Interviewer: The starting design is a 64-residue minibinder against a bacterial DUF35 domain-containing protein.

The target sequence, possibly one domain of that protein, is MKSEMMKKLEQVAFERTKPFCYGCYRQAPTGVCLSCGSDDLMRELPGAGVEYGLNWVIEHILREELTPVDLEAEFESSMEGCYADETQIGFIKVNTLWAIQQLDPTAWDMAKQEWVDSEEQEERIMTFDNGSTYYKVEDLESLE

The starting binder is DEERRLERLAAVFRRQRRLGIRAVLVERRDGRAAVYMMKGDEVLVRFRMSEERYRRLVARGLIQ

Predicted structure:
């Protein structure tokens, strides 16, 4: 489930970061800066910087550690077993999937979207930005 | 709460500037900005912030 995955990502992000006092430029592991007494703390991710909250850490982890699904390539691969490699049209042989894309690109795009919806329904891929980027669920599950 | 956080951050940036620490834009991407706090050539910390917070700190003369 997407909400369970989001809870996992928040936990991963929390475990990879430390509370940080931006006034003293020091980690504040107790939740209060020992130098100035501030409890207004950011999250520090080593090598990435400091910012409030955990959502930016999640976005950073996804971008830096996972490979987005290439939806077109994966859809094409999924279709390769469904038809003959070539189709005869009169005296001409053409690649079948290429021909479908050329002759009816709208149907191709609709089939691709149906495939994406099915993969998401089956929980094999997941998106966190309203369908702009998808990740494999098995890759998300492997994050620590 | 955004206003309160902005005022606190601005106060820190003003204090750091008086100590010779300057805030320098490094990157603007995807509605976010990254800013180095520098003393001389040494980078002390890399702040990340929203584009709006960045613009408001620039308007106050606190980021170069």
């Amino acid at each position: 489930m997407k909400s369970e995955m989001m809870k996992k990502l928040e936990q991963v992000a929390f475990e990879r970061t430390k509370p940080f006092c931006y006034g003293c430029y020091r980690q504040a592991p107790t939740g209060v800066c020992l130098s100035c007494g501030s409890d207004d703390l950011m999250r520090e991710l080593p090598g990435a910087g400091v910012e409030y909250g955990l959502n930016w850490v999640i976005e950073h982890i996804l971008r830096e550690e996972l490979t987005p699904v290439d939806l077109e390539a994966e859809f094409e691969s999924s279709m390769e077993g469904c038809y003959a490699d070539e189709t005869q049209i009169g005296f001409i042989k053409v690649n079948t999937l290429w021909a479908i894309q050329q002759l009816d690109p709208t149907a191709w795009d609709m089939a691709k979207q149906e495939w994406v919806d099915s993969e998401e329904q089956e929980e094999r891929i997941m998106t966190f930005d309203n369908g702009s980027t998808y990740y494999k669920v098995e890759d998300l599950e492997s994050l620590e | 709460d955004e206003e309160r956080r902005l005022e606190r951050l601005a106060a820190v940036f003003r204090r750091q500037r008086r100590l010779g620490i300057r805030a320098v834009l490094v990157e603007r991407r995807d509605g976010r900005a990254a800013v180095y706090m520098m003393k001389g050539d040494e980078v002390l910390v890399r702040f990340r912030m929203s584009e709006e917070r960045y613009r408001r700190l620039v308007a106050r003369g606190l980021i170069q």

How does it sit?

Designer: Every structure and binding effect here is computed, and none is measured. The binder's first helix lies along target loops, with its R5 against target Y52, R8 forming a salt bridge to target D40, and L9 and V12 against target Y22. Its third strand makes backbone hydrogen bonds with target V50, while binder V45 and F47 cover a hydrophobic patch spanning target F20, Y22, Y25, M42 and V50.

Interviewer: Does the binder mutation Q16Y leave binding intact?

Designer: No, it is predicted to impair binding. Binder Q16, on the first helix, rests against target Y25. With tyrosine there, the complex has no reliable pose, so the ring may fit poorly. The starting design remains the incumbent, our best so far.

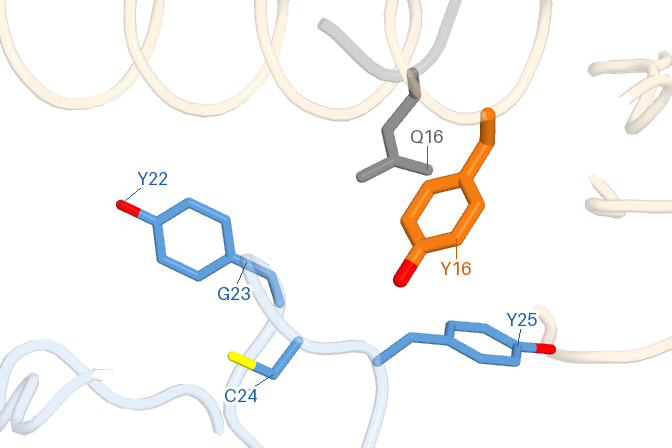
Q16Y near target Y22, G23 and Y25, with the old side chain gray, the new one orange and target residues blue. In every panel, a dashed line is a polar contact in that particular model; the text follows the consensus of the predictions, so the two can differ.

Interviewer: With L9M and Q16H together, does the binder attach better?

Designer: Yes, far better in the prediction. On the first helix, M9 keeps leucine's contact with target Y22 and also reaches target M42. H16 nestles against target G23 and Y25, hydrogen bonding to the former's backbone and to the latter. Binder R15 also gains a hydrogen bond to that glycine's backbone. Flexible methionine and a compact polar ring plausibly suit these spots, though neither can take sole credit. This variant becomes the incumbent.

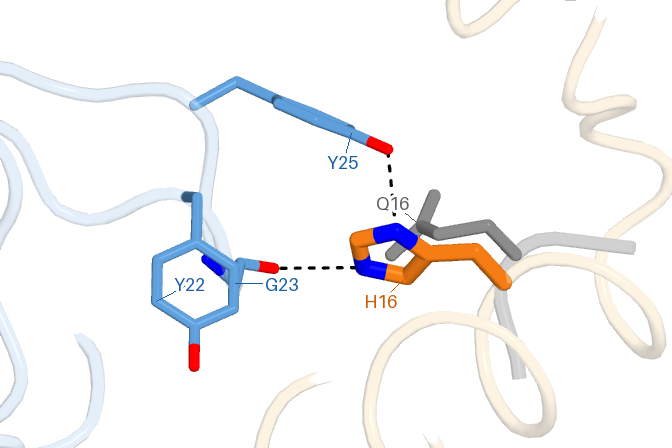
Q16H beside target Y22, G23 and Y25.

Interviewer: Does F47K weaken or strengthen binding?

Designer: It weakens predicted binding sharply. Binder F47, on the third strand, lies against target Y22, M42 and V50. Lysine yields no dependable pose, probably because it brings a charge into hydrophobic surroundings. The incumbent stays.

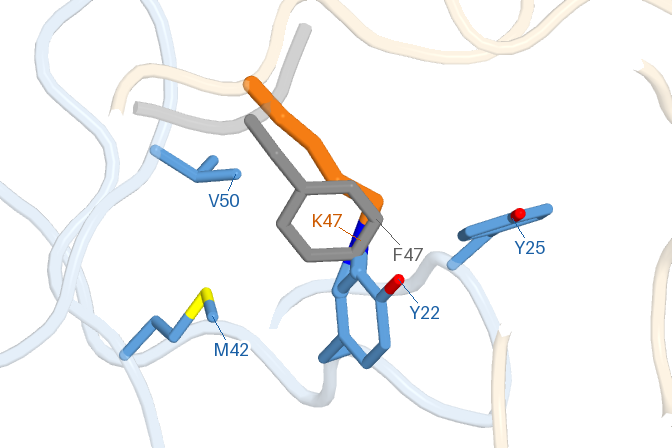
F47K with target Y22, Y25, M42 and V50.

Interviewer: Is complex formation favoured or disfavoured by F47Y?

Designer: Strongly disfavoured in the model, so it is dropped. Tyrosine keeps the same target neighbours and even adds a hydrogen bond to the backbone of target Y22. The contacts don't explain the loss, although burying a hydroxyl may cost more than that bond repays.

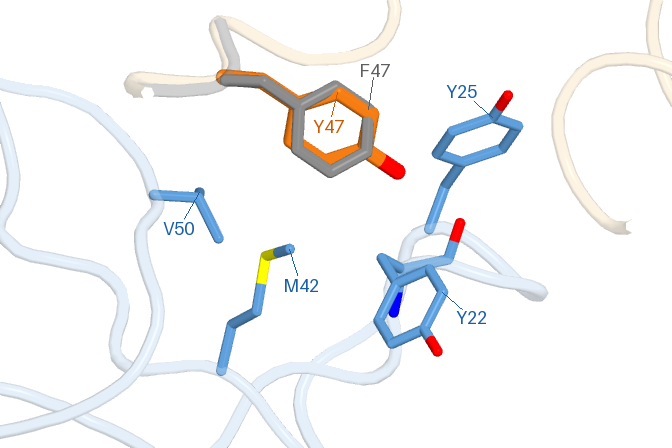
F47Y with target Y22, Y25, M42 and V50.

Interviewer: Does binding survive V45F?

Designer: No, the predicted damage is large. Binder V45, also on the third strand, fits against target F20, Y25 and V50. Phenylalanine leaves the placement uncertain, suggesting too much bulk for that space. Valine stays.

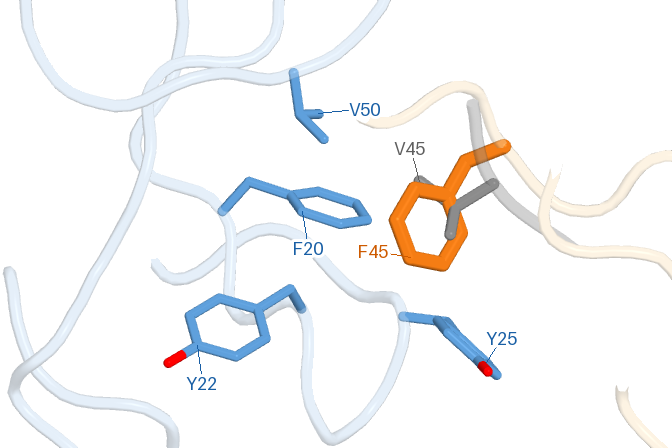
V45F among target F20, Y22, Y25 and V50.

Interviewer: Does the binder hold on better after F47V?

Designer: No, it is expected to hold about as before. Valine still touches target M42 and V50 but loses target Y22. Meanwhile, binder I21 settles against target Y25 and binder V12 leaves target G23. Being nonpolar seems to matter more here than being aromatic. The incumbent keeps F47.

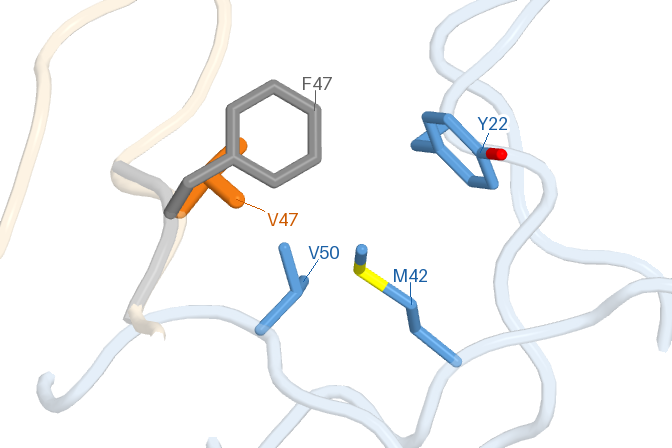
F47V with target Y22, M42 and V50.

Interviewer: Is binding weaker or stronger with H16R?

Designer: Much weaker, by prediction, and histidine stays. Binder H16 packs and hydrogen bonds at target G23 and Y25, whereas arginine gives no trustworthy pose. It can donate hydrogen bonds too, but its length and charge may not suit this spot.

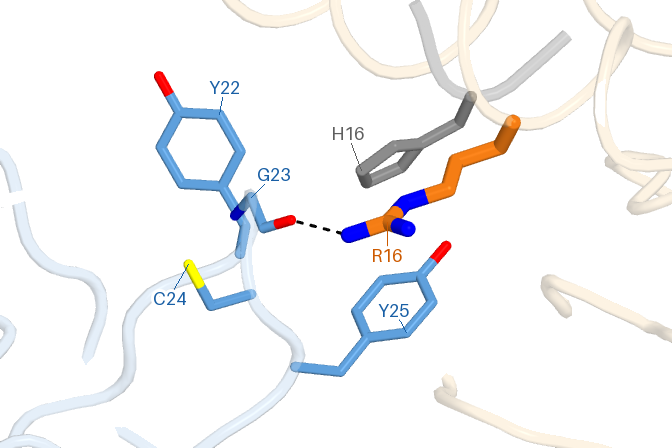
H16R near target Y22, G23 and Y25.

Interviewer: Does V45W favour or disfavour the complex?

Designer: It heavily disfavours the modelled complex and is discarded. Tryptophan retains valine's partners and reaches target E44. However, binder F47 trades target M42 for F20 and Y25, and binder R46 loses target G49, though binder R5 gains a salt bridge to target D40. As with phenylalanine, I suspect the bulk disturbs the strand's fit.

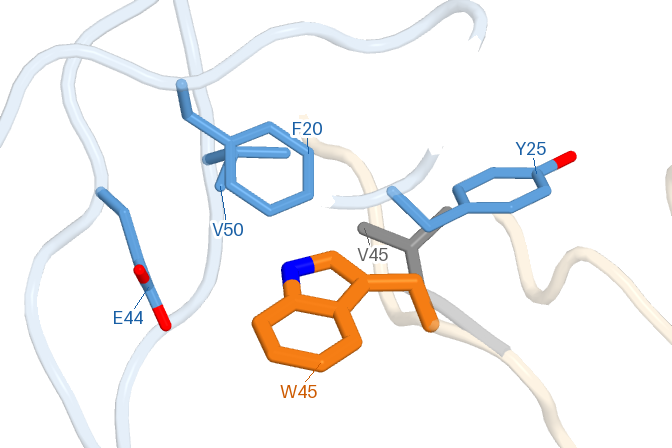
V45W among target F20, Y25, E44 and V50.

Interviewer: Do R46K and F47R together leave binding intact?

Designer: No, they severely impair predicted binding, and neither is kept. In the incumbent's third strand, R46 touches target G49 and pairs backbones with target V50, while F47 covers the hydrophobic patch. The variant has no convincing pose. Charge at 47 would echo the lysine result, but the two effects can't be separated.

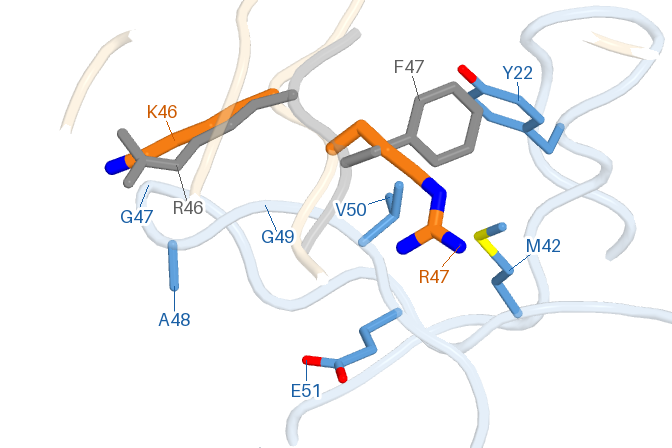
F47R and R46K near target Y22, M42, G49 and V50.

Interviewer: Is attachment better after R8K?

Designer: No, it is computed to be worse, so arginine stays. Binder R8 lies against target D40 in a salt bridge, while lysine only grazes target Y22 and D40. Binder R5 picks up a bridge to that aspartate, apparently without compensating. Arginine's reach and broad charged tip seem to matter.

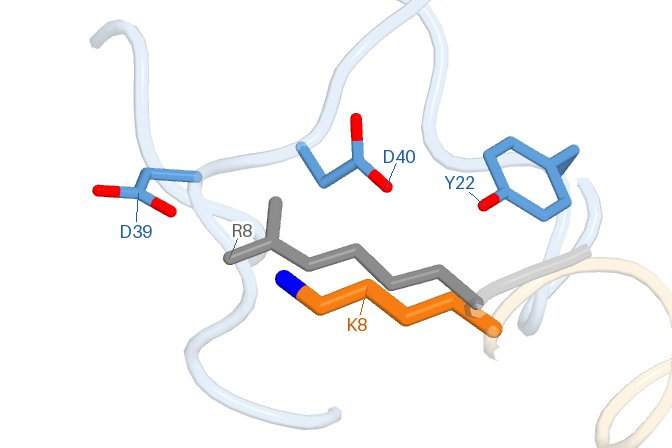
R8K near target Y22, D39 and D40.

Interviewer: Does R53L weaken or strengthen binding?

Designer: Neither; predicted binding is steady. Binder R53, on the second helix, leans on target Y52. Leucine makes no lasting contact, while binder R48 gains one with target G49. The arginine's contact looks dispensable here, but the incumbent is unchanged.

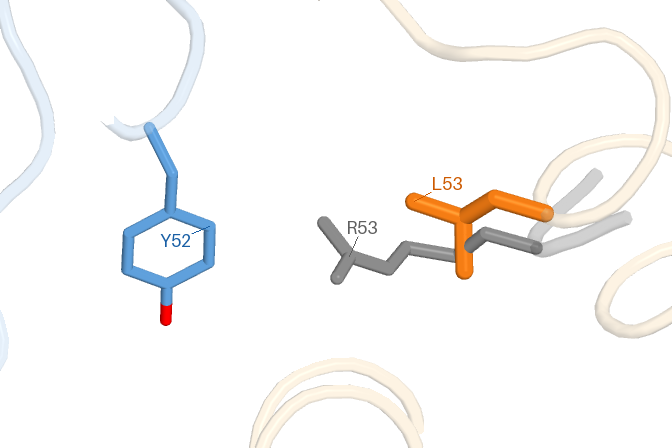
R53L near target Y52.

Interviewer: Is the complex favoured or disfavoured by I21T with L44D?

Designer: Strongly disfavoured, the model says, so both are dropped. Binder I21, in a loop, brushes target Y25, and threonine loses that touch. At 44, on the third strand, aspartate still meets that tyrosine, but with a charge in place of leucine's hydrophobic surface. The first helix gains contacts through R5 and R8, yet its M9 loses target Y22 and its H16 loses target G23. Target Y25 probably prefers nonpolar cover here, though either mutation could be responsible.

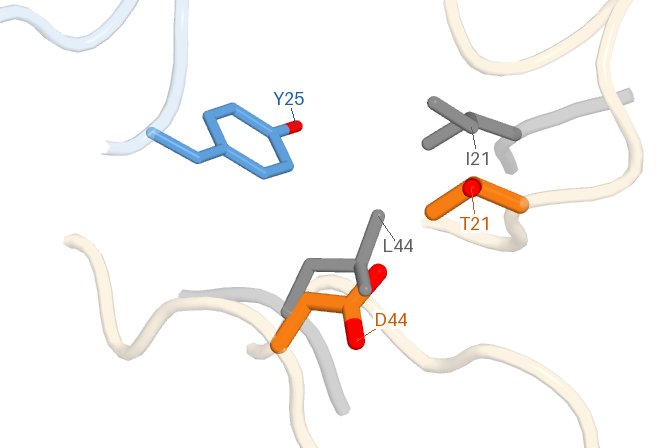
L44D and I21T around target Y25.

Interviewer: Does G31N leave binding intact?

Designer: Yes, essentially untouched in the prediction. This binder loop position has no persistent target contact as either glycine or asparagine. The incumbent stands.

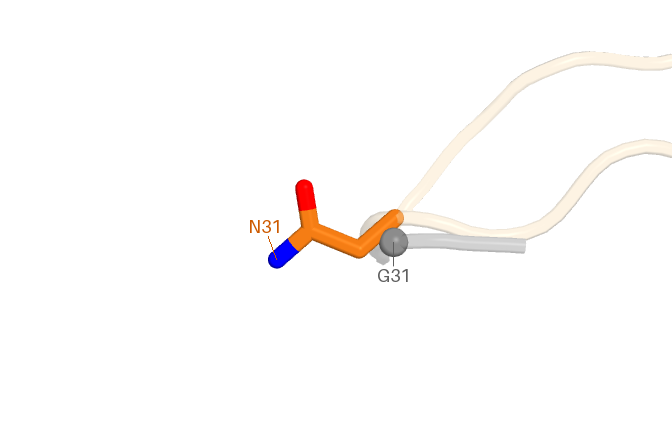
G31N, with no target residue close enough to draw.

Interviewer: Does the binder attach better with R8E?

Designer: No, it is predicted to attach far less well. Glutamate replaces the salt bridge partner of target D40 with a like charge, and no reliable pose emerges. Repulsion is the likely reason. R8 stays.

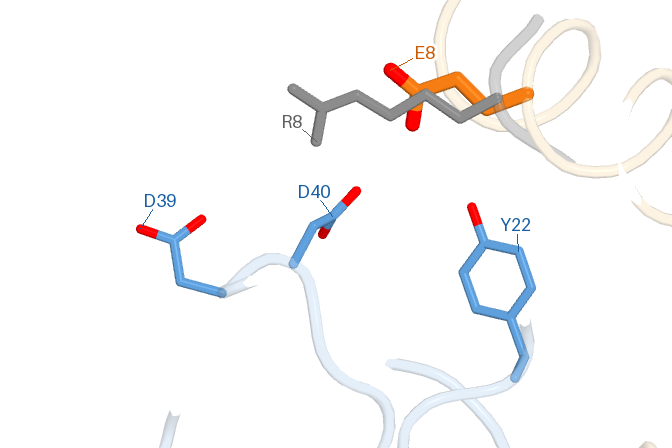
R8E near target Y22, D39 and D40.

Interviewer: Does R5G strengthen binding or weaken it?

Designer: It greatly weakens computed binding and is rejected. Binder R5 rests on target Y52, and with glycine the pose becomes uncertain. Glycine removes that side chain and may also loosen the first helix.

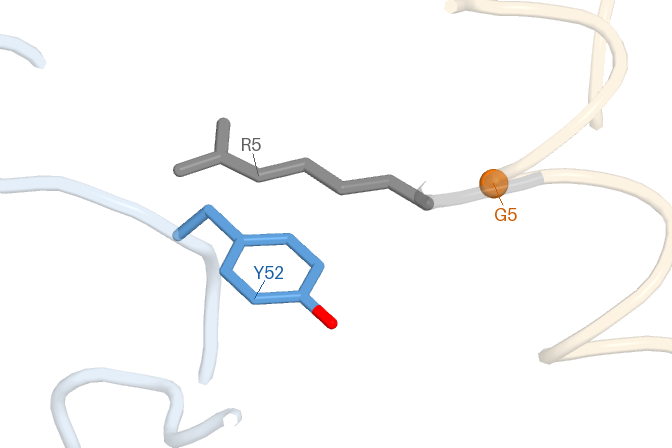
R5G near target Y52.

Interviewer: Is complex formation favoured or disfavoured by H16L?

Designer: Heavily disfavoured in the prediction, with no settled pose. Leucine's side chain cannot make histidine's hydrogen bonds to target G23 and Y25. Since tyrosine and arginine also fare badly, this position seems to need both polarity and a particular shape. H16 stays.

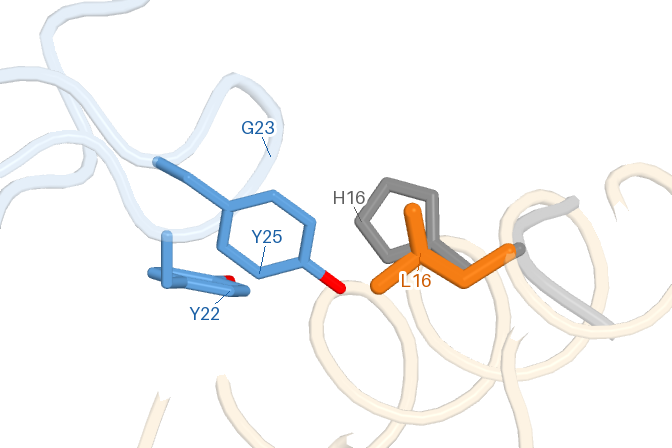
H16L laid onto the earlier design's pose, beside target Y22, G23 and Y25.

Interviewer: Does binding hold up under S50P?

Designer: Yes, and it is predicted to improve greatly. Binder S50, on the third strand, has no steady target contact, and proline only skims target E51. The larger changes are elsewhere. Binder R32 leaves target E51 to lie against target W56 and form a salt bridge with target E59, while binder R53 takes over E51. Binder R15 and R46 lose their contacts with target G23 and G49, respectively. Proline restricts the backbone, which may set up this arrangement. This is the new incumbent.

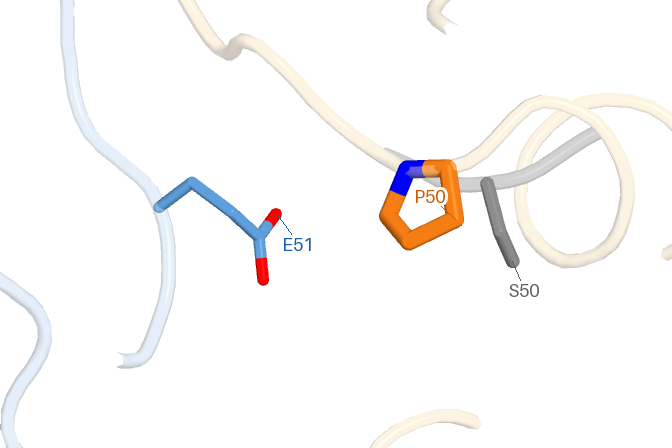
S50P beside target E51.

Interviewer: Does R46I make the binder attach better?

Designer: Yes, the modelled attachment is better, and the mutation is carried forward. Isoleucine keeps the backbone hydrogen bond to target V50. Binder R15 regains the backbone of target G23, and binder I21 rests on target Y25. Beta-branched residues suit strands, so the benefit may come from a steadier third strand.

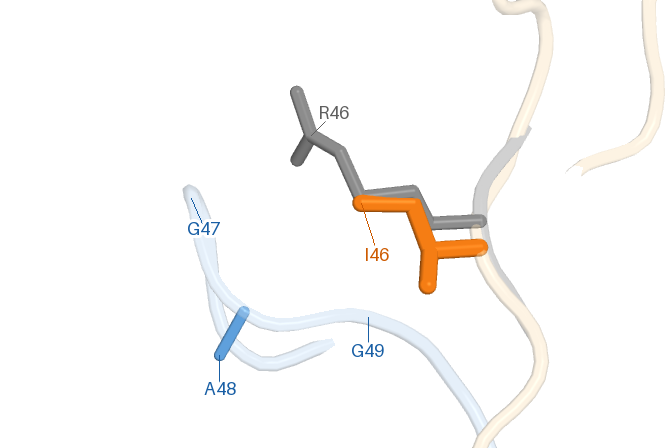
R46I near target G47, A48 and G49.

Interviewer: Do L6A and K39R together weaken or strengthen binding?

Designer: Neither; the prediction is about level. These binder positions, on the first helix and second strand, have no sustained target contact before or after. Binder I46 gains target G49, while binder I21 loses target Y25 and binder V45 loses target V50. The incumbent stays.

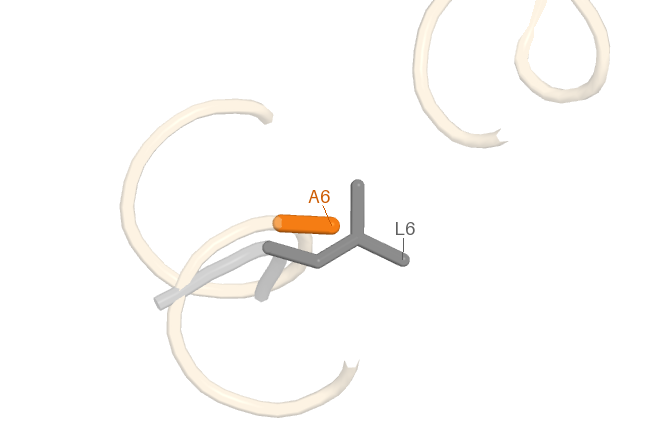
L6A, with no target residue close enough to draw.

Interviewer: Which design comes out best overall?

Designer: The one carrying L9M, Q16H, R46I and S50P. It is predicted to bind far better than the start, with a confidently modelled interface.

Its sequence is DEERRLERMAAVFRRHRRLGIRAVLVERRDGRAAVYMMKGDEVLVIFRMPEERYRRLVARGLIQ

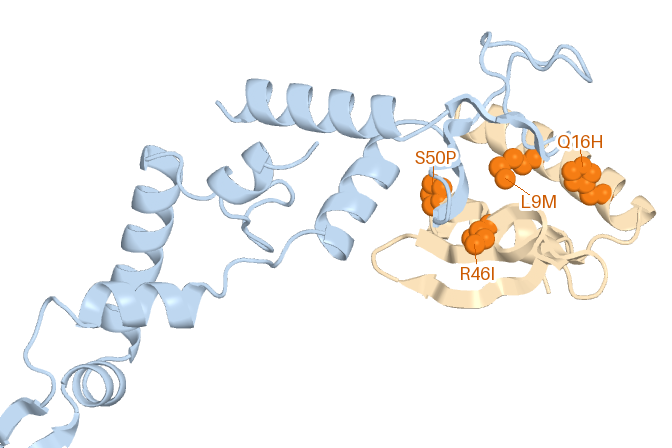
The whole final complex, with the target pale blue, the binder pale orange and side chains that differ from the start as orange spheres.

Interviewer: So what does this target want from a binder?

Designer: The predictions favour a binder strand paired with the backbone at target V50, with isoleucine at binder 46 and proline at 50. The target's hydrophobic patch suits a small nonpolar residue at binder 45 and phenylalanine or valine at 47, with nonpolar cover for target Y25 from binder 21 and 44.

On the binder's first helix, they favour arginine at 5 against target Y52, arginine at 8 for target D40, and methionine at 9 together with histidine at 16, which hydrogen bonds to target G23 and Y25. Binder R32 and R53 meet target E59 and E51 in the best design, although 53 tolerates leucine in an earlier one.

The binder changes to avoid are aromatic bulk at 45, charge or a hydroxyl at 47, lysine or glutamate at 8, glycine at 5, and tyrosine, arginine or leucine at 16. Extra contacts alone don't guarantee better predicted binding; the side chain has to suit the size and polarity of its site.